The target is a chorismate mutase from Nocardiopsis, possibly just one domain of the protein. The site was a mostly helical surface with adjoining loops, where a small hydrophobic patch lay among charged side chains.

Target sequence: MNPVLRAVRGGTGVAGDTREAIAAATLAMVRGVLDRNGLSPADVACLWFTVTPDLTADVPPLVLREHRLLDDVPALCAAEPVWDGAPRRTVRVMALARVEPGHEVRHVYLDGATRDRP

Starting antibody Fv: VH: QVQLQQSGPGLVKPSQTLSLTCGISGDSVTSSGSYWNWLRQSPSRGLEWLGRTFYVEQWFNDYAVSMKSRITINPDTSRNQFSLQLNSVTPEDTAVYYCARVQHERGEGTDTETIVWGRGTLVTVSS VL: QSVLTQPPSASGTPGQRVTISCSGSSSTIGKSDVNWYQQVPGKPPKLLIYYDKKRASGVSDRFSGSKSGTSASLAISGLQSEDEADYYCEAYDSKIGDFVFGGGTKLTVL

In silico complex, binder last:
């Protein structure tokens, strides 16, 4: 069976605007995406992150490089839009991963994050 | 100065669990930027990375893909140490086992990496 | 067979320059930073070079690393008797999802 590409989403709240809090949240979210979907690092093709503008102390791609998690996987990071319903201190990811055909994708939402997004 | 002190039995019978401990002085097992690794070295397989544990507001573990089904690495904050358990050993697991602290810090221009190694423990798996 | 291929031995005389090669692939050295280690017999390995060419703290500037394509090299200039040791390269292999080491090169100082 040839693997197929599927998108897996994640989101998490962050305890505060510090390098440590952003690192803990990013690591938990990304590892959750891997673990809940039975993925190894070799299965991940690319990552796209968003952060809310109130998170300034670090960025998720640098967190991954620093902790040597998926550090050879292309990643981009963008700001989340500012709007009246926007959550505070939130990091999100979209991971494009190779999975077995018929795999039931399990999205990961931690620490108050929701599937609702702009 | 960080020092690592390894302990554990040097002889283990096939099918049993290999268990080693690495004590830490001069640093805390919960120290930010420190990664607590186990590696091994044998004539037949050379050097192999086995896994690591580290603390960033919670504990994280990484294990080599080849070892994932048999390995556990546990921190012990009260004793300031970390351990290796490798289940269902065979003679192919005979090796010198090392613990190592890898320190990775993001600097103002470039990241730095330092490694402190334990002395190594020869573990022989034989009946 | 190691995923990273090193010559099993190398030699030089004091004062000369020696290079040790490490051959990999697009899934290893082509995508991953290379570390180099020195191991004196009876002792654990010691980090010499990381990020392809950055010297670890306390490592002489006689040691330098380089990378081209899917191969890396460790160069030792001004060879000294204390440089007699085993040398290993290391990289991440994105194909298997693990870090891998070369088989090692035994350097003899004649």
């Amino acid at each position: 069976m040839n693997p197929v590409l599927r998108a897996v989403r994640g989101g998490t709240g962050v305890a505060g605007d510090t390098r440590e809090a952003i690192a803990a949240a990013t690591l938990a979210m990304v590892r959750g995406v891997l673990d809940r979907n039975g993925l190894s690092p070799a299965d991940v093709a690319c990552l796209w992150f968003t952060v809310t503008p109130d998170l300034t102390a670090d960025v998720p791609p640098l967190v991954l490089r620093e902790h040597r998690l998926l550090d050879d996987v292309p990643a981009l990071c963008a700001a989340e839009p500012v709007w009246d319903g926007a959550p505070r201190r939130t990091v999100r990811v979209m991971a494009l991963a190779r999975v077995e055909p018929g795999h039931e994708v399990r999205h990961v939402y931690l620490d108050g994050a929701t599937r609702d997004r702009p | 100065q960080v020092q690592l002190q390894q302990s554990g039995p040097g002889l283990v019978k096939p099918s049993q669990t290999l268990s080693l401990t690495c004590g830490i002085s001069g640093d805390s097992v919960t120290s930010s930027g420190s990664y607590w690794n186990w590696l091994r070295q044998s004539p037949s397989r050379g050097l192999e990375w086995l896994g690591r544990t580290f603390y960033v507001e919670q504990w994280f573990n990484d294990y080599a893909v080849s070892m994932k089904s048999r390995i556990t690495i546990n921190p012990d904050t009260s004793r300031n140490q970390f351990s290796l358990q490798l289940n269902s050993v065979t003679p192919e697991d005979t090796a010198v086992y090392y613990c190592a602290r890898v320190q990775h810090e993001r600097g103002e221009g470039t990241d730095t990496e330092t490694i402190v190694w334990g002395r190594g423990t020869l573990v022989t798996v034989s009946s | 067979q190691s995923v990273l291929t090193q010559p099993p031995s190398a030699s030089g005389t004091p004062g000369q320059r020696v290079t040790i090669s490490c051959s990999g692939s697009s899934s290893t050295i082509g995508k991953s930073d290379v570390n180099w280690y020195q191991q004196v017999p009876g002792k654990p390995p010691k980090l010499l070079i990381y990020y392809d060419k950055k010297r670890a703290s306390g490592v002489s500037d006689r040691f330098s690393g380089s990378k081209s394509g899917t191969s890396a090299s460790l160069a030792i200039s001004g060879l000294q008797s204390e440089d007699e040791a085993d040398y290993y390269c290391e990289a991440y292999d994105s194909k298997i999802g693990d870090f891998v080491f070369g088989g090692g090169t035994k350097l003899t100082v004649l």

Numbering is sequential along each chain, and antibody residues are marked heavy or light. All structures and binding changes here were computed, with nothing measured at the bench.

At the start, heavy CDR-H2 lay against the target helix carrying A23, A24, L27 and R31, while heavy CDR-H1 and CDR-H3 reached target R65, E66 and H67. Each design was built on the best one so far, the incumbent, and compared with it.

## Design 1: heavy E57L

Carrying heavy E57L, the binder was predicted to bind far better than the start. Both side chains at this CDR-H2 position packed against target E20, A21 and A24. Leucine probably suited the alanines better and removed a negative charge beside E20. This became the incumbent.

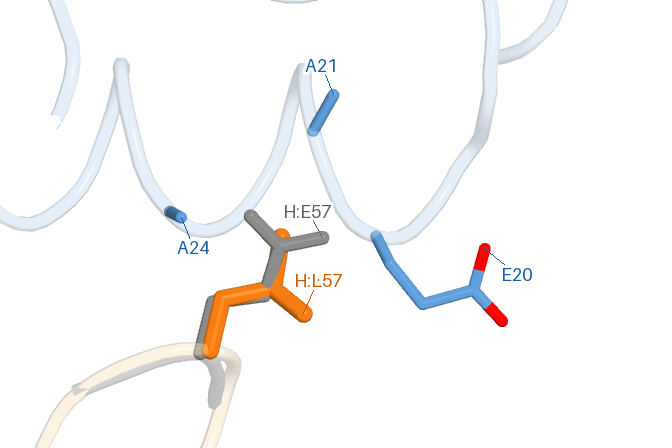
Heavy E57L beside target E20, A21 and A24, with the old side chain gray, the new one orange and target residues blue. Throughout, dashed lines are the polar contacts of just the one model drawn; a bond that most other predictions lack is treated as absent in the text.

## Design 2: heavy R52Y/F60G, light S94G

The predicted effect of heavy R52Y/F60G with light S94G on binding was strongly negative, and no reliable pose emerged. In CDR-H2, heavy R52 had hydrogen-bonded to the target H67 backbone, and heavy F60 had rested on target L27 and R31. Light S94 had only grazed target A42 and D72. The heavy-chain losses were the likelier cause, though neither was isolated.

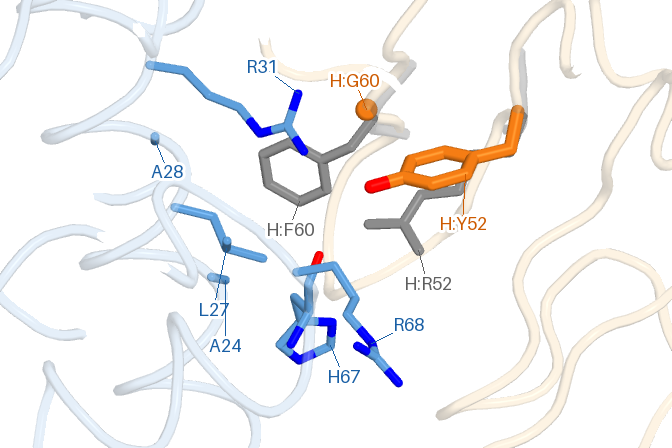
Heavy R52Y/F60G overlaid on the earlier pose, with target A24, L27, A28, R31, H67 and R68.

## Design 3: light D33S/F99Y

For light D33S/F99Y, the computed verdict was stabilizing for binding, and both mutations were kept. Light position 33, in CDR-L1, had no consistent contact before or after. In CDR-L3, light F99 had none in the incumbent, and tyrosine just brushed target R68 and D71. Such faint contacts did not explain the gain.

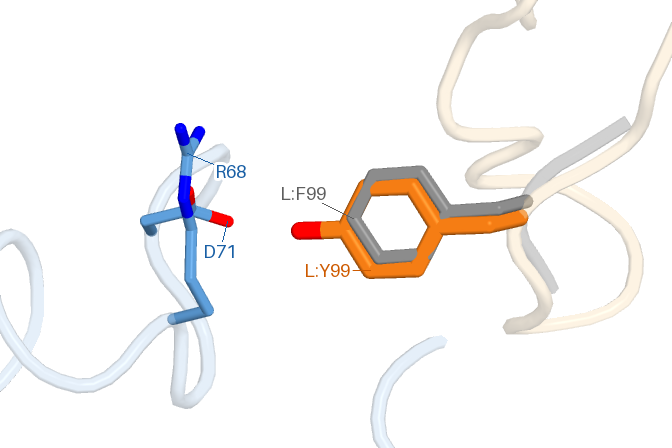
Light F99Y with target R68 and D71.

## Design 4: heavy S32N, light S94R

With heavy S32N and light S94R, predicted binding was badly impaired, and the binder could not be placed with confidence. Heavy S32 in CDR-H1 had made no regular contact, and light S94 in CDR-L3 had skimmed target A42 and D72. Arginine may have been too bulky there, but the old contacts offered little explanation.

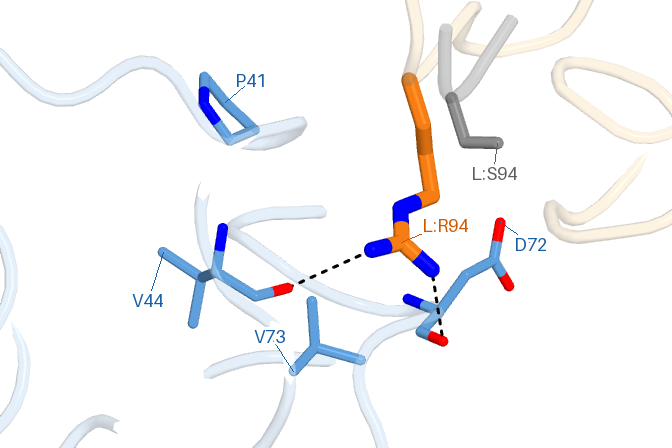
Light S94R with target P41, V44, D72 and V73.

## Design 5: heavy R52I, light Y51F

The modelled effect of heavy R52I with light Y51F was a large loss of binding, with no dependable pose. Isoleucine could not supply heavy R52's hydrogen bond to the target H67 backbone. Light Y51 in CDR-L2, which had been in marginal contact with target R68, also lost its hydroxyl, so the blame could not be divided.

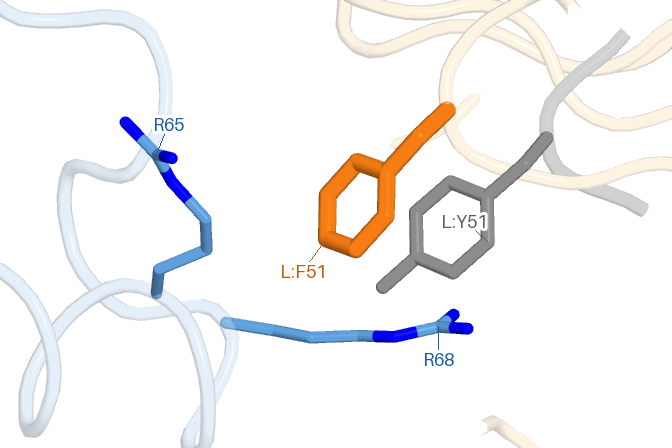
Light Y51F with target R65 and R68.

## Design 6: heavy Y35D/F60T/D111N

Heavy Y35D/F60T/D111N was predicted to be strongly destabilizing for binding, leaving the pose uncertain. Heavy Y35 in CDR-H1 had packed on target H67 and hydrogen-bonded to it and the E66 backbone. Heavy F60 had covered target L27 and R31, and heavy D111 in CDR-H3 had paired with target R65. Losing aromatic surface and a salt bridge together was plausibly too much.

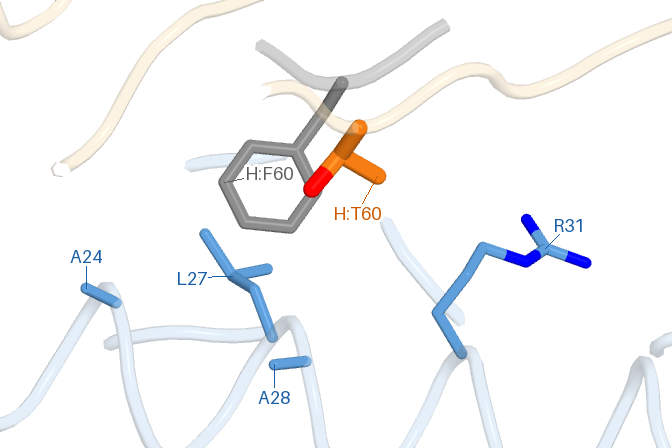
Heavy F60T with target A24, L27, A28 and R31.

## Design 7: heavy F60M, light S33G/Y51F

Carrying heavy F60M and light S33G/Y51F, the binder was expected to bind far worse, and it found no convincing pose. Light S33 had lacked a stable contact, and light Y51 had barely reached target R68. Flexible methionine may have been a poor substitute for heavy F60's flat ring against target L27 and R31, although the light mutations could also have contributed.

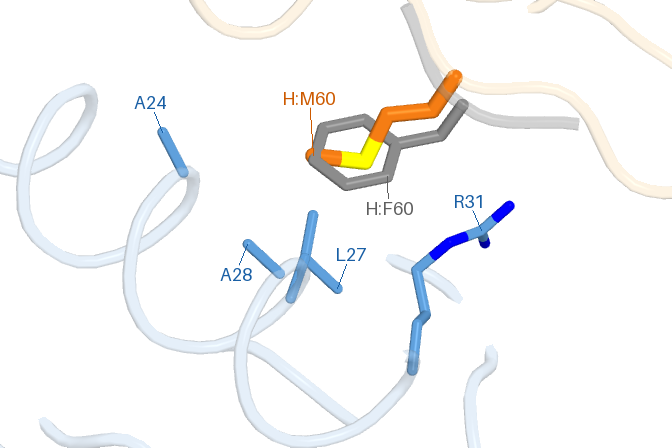
Heavy F60M with target A24, L27, A28 and R31.

## Design 8: heavy Y35I/H104L/D111E

The effect of heavy Y35I/H104L/D111E on predicted binding was positive, making this the new incumbent. In CDR-H3, heavy H104 had by then only brushed target E66 and R68, whereas leucine packed against E66, H67 and R68. Heavy I35 still touched target H67 without tyrosine's hydrogen bonds, and heavy E111 did not retain the salt bridge to target R65.

Elsewhere, heavy V56 gained target H67 and light Y51 gained R65, while light Y92 left D72 and light K31 came near the like-charged R98. Better nonpolar packing around H67 may have outweighed the polar losses, but no single mutation could be credited.

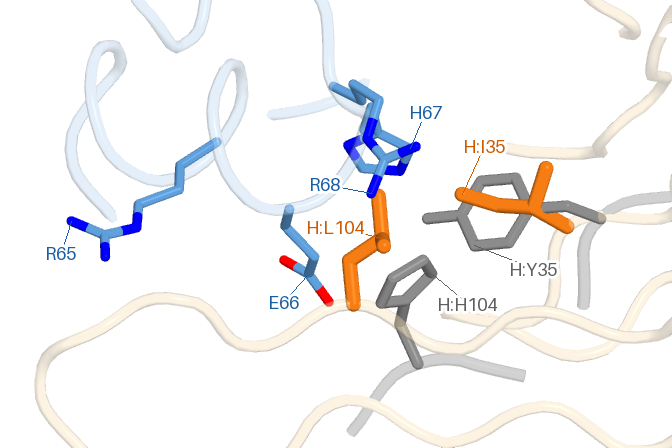
Heavy H104L and Y35I with target R65, E66, H67 and R68.

## Design 9: light Y99E

The prediction for light Y99E was destabilizing for binding. Tyrosine had packed against target R68 in the incumbent, and glutamate hardly touched it despite the opposite charge. Heavy L104 shifted from target H67 and R68 to R65, and heavy R106 stopped packing on R19. Heavy E111 gained a salt bridge to target R65, apparently too little to compensate.

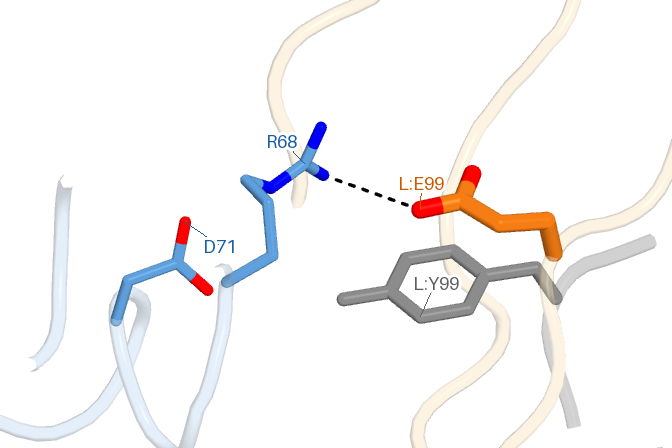
Light Y99E with target R68 and D71.

## Design 10: heavy V56G

With heavy V56G, modelled binding was severely impaired. This CDR-H2 valine had nestled among target E20, A23, A24, L27 and H67. Glycine kept no steady contact and the binder adopted a different pose, suggesting that valine had anchored the loop on the hydrophobic patch.

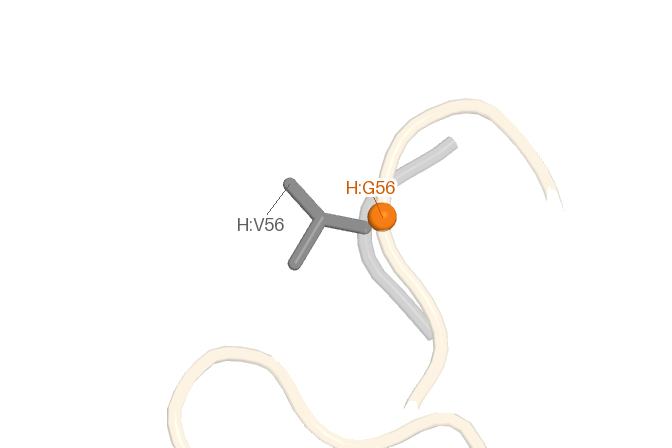
Heavy V56G with the earlier binder overlaid on this design's pose, where no target residue is close enough to draw.

## Design 11: heavy L57E

The computed effect of heavy L57E on binding was negative. Leucine had covered target E20, A21 and A24, while the restored glutamate reached only A24. As in design 1, the position seemed to prefer a nonpolar side chain to an acid near E20.

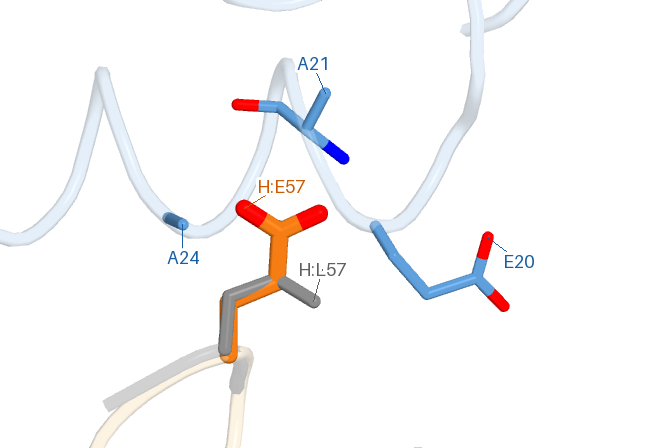
Heavy L57E with target E20, A21 and A24.

## Design 12: light D52N/K54N

Light D52N/K54N, in CDR-L2, was predicted to destabilize binding. Light D52 had made no lasting contact, and neither asparagine made one. Removing light K54's charge near target R65 might have been expected to help, and heavy E111 did pair with R65. However, heavy L104 lost its packing on target H67 and R68, and heavy R106 on R19, which may have mattered more.

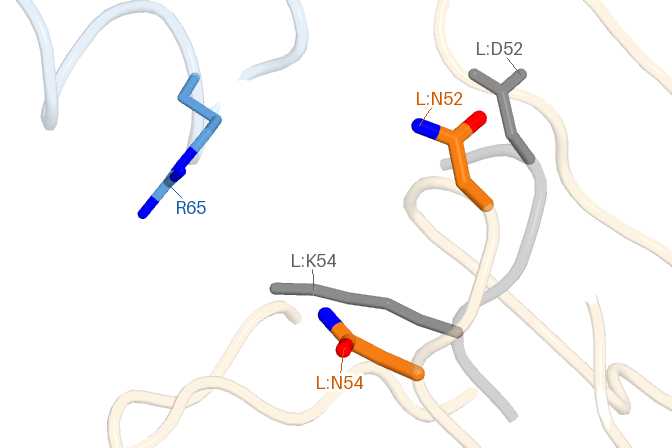
Light K54N and D52N with target R65.

## Design 13: heavy R52N

Carrying heavy R52N alone, the binder was far weaker in predicted binding and had no trustworthy pose. Arginine had hydrogen-bonded to the target H67 backbone despite lying near the positive R31. Asparagine was probably too short to replace it. This pointed to heavy R52 as a likely factor in designs 2 and 5 too.

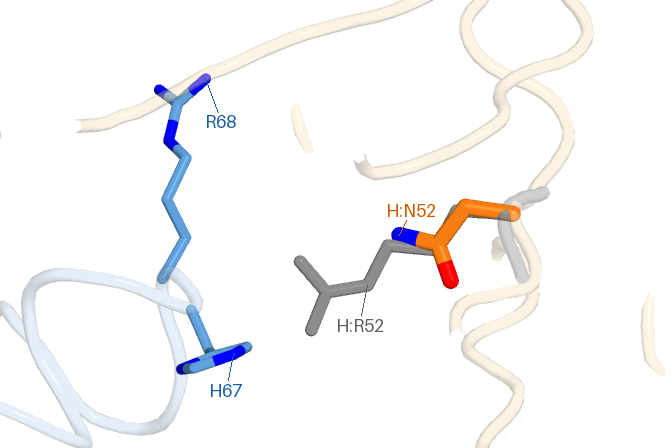
Heavy R52N with target H67 and R68.

## Design 14: heavy V102Y, light Y99F

The expected effect of heavy V102Y with light Y99F on binding was negative. Heavy V102 in CDR-H3 had no regular contact, while tyrosine packed on target R68, as did light position 99 before and after. Heavy L104 traded target H67 and R68 for R65, heavy E111 paired with R65, and heavy R106 lost its packing on R19. The added ring may have crowded heavy L104, though similar shifts had occurred without it.

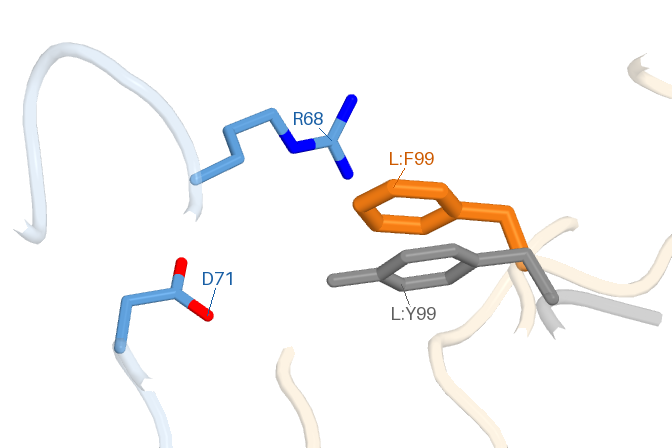
Light Y99F with target R68 and D71.

## Design 15: heavy E105W

For heavy E105W, the modelled verdict was strongly destabilizing for binding, with no confident placement. This CDR-H3 glutamate had only grazed target R65 and E66, so lost contacts explained little. Tryptophan may have been too large or may have reshaped the loop.

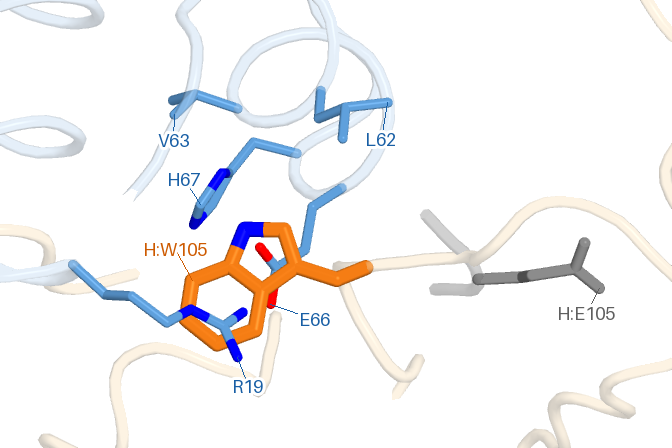
Heavy E105W overlaid on the earlier pose, with target R19, L62, V63, E66 and H67.

## Design 16: light K54N/Y99F

With light K54N/Y99F, predicted binding was impaired. Asparagine removed light K54's like-charge approach to target R65, and phenylalanine kept the packing on R68, but heavy R106 no longer packed against target R19 or E66. The local contacts did not account for that distant change.

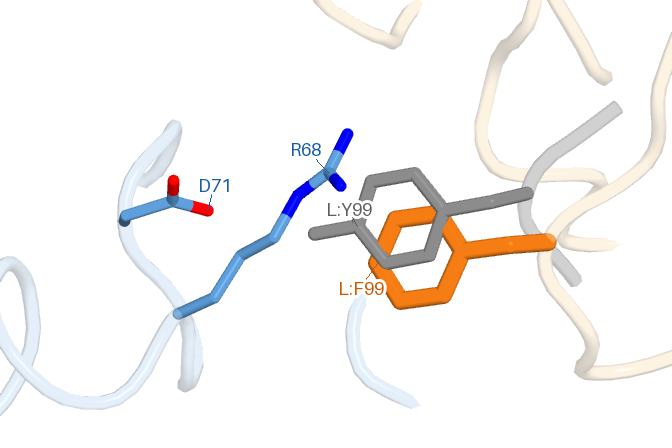
Light Y99F beside target R68 and D71.

## What this target wants

The best was design 8, carrying heavy Y35I/E57L/H104L/D111E and light D33S/F99Y. It had a confidently modelled interface and was predicted to bind far better than the start.

Final sequence: VH: QVQLQQSGPGLVKPSQTLSLTCGISGDSVTSSGSIWNWLRQSPSRGLEWLGRTFYVLQWFNDYAVSMKSRITINPDTSRNQFSLQLNSVTPEDTAVYYCARVQLERGEGTETETIVWGRGTLVTVSS VL: QSVLTQPPSASGTPGQRVTISCSGSSSTIGKSSVNWYQQVPGKPPKLLIYYDKKRASGVSDRFSGSKSGTSASLAISGLQSEDEADYYCEAYDSKIGDYVFGGGTKLTVL

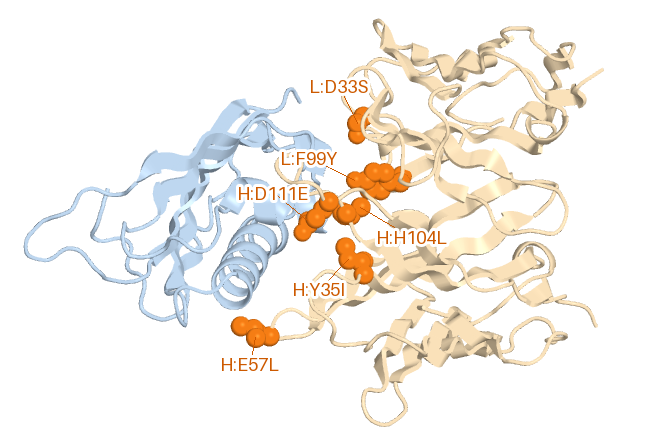
The final complex, with the target pale blue, the binder pale orange and side chains that differ from the start as orange spheres.

The predictions favored a hydrophobic CDR-H2 against the target's A21, A24 and L27 surface, with valine at heavy 56, leucine at heavy 57 and the rings of heavy F54 and F60. They also favored heavy R52 reaching the target H67 backbone. Single mutations supported heavy 52, 56 and 57, whereas heavy F60 was only changed in combinations.

Around target H67 and R68, the preferred set was aliphatic heavy I35 and L104 with tyrosine at light 99. Polar contacts completed the final model, though their individual worth was not isolated: heavy D62 with target R31, heavy R106 with D58 and E66, heavy E113 with R68, light Y51 with D71 and light S33 with D72.

The predictions argued against acids at heavy 57 or light 99, glycine at heavy 56, tryptophan at heavy 105 and replacing heavy R52. They also discouraged judging by charge alone, since designs that relieved a like-charge pair or regained the salt bridge to target R65 still fared worse when CDR-H3 packing slipped.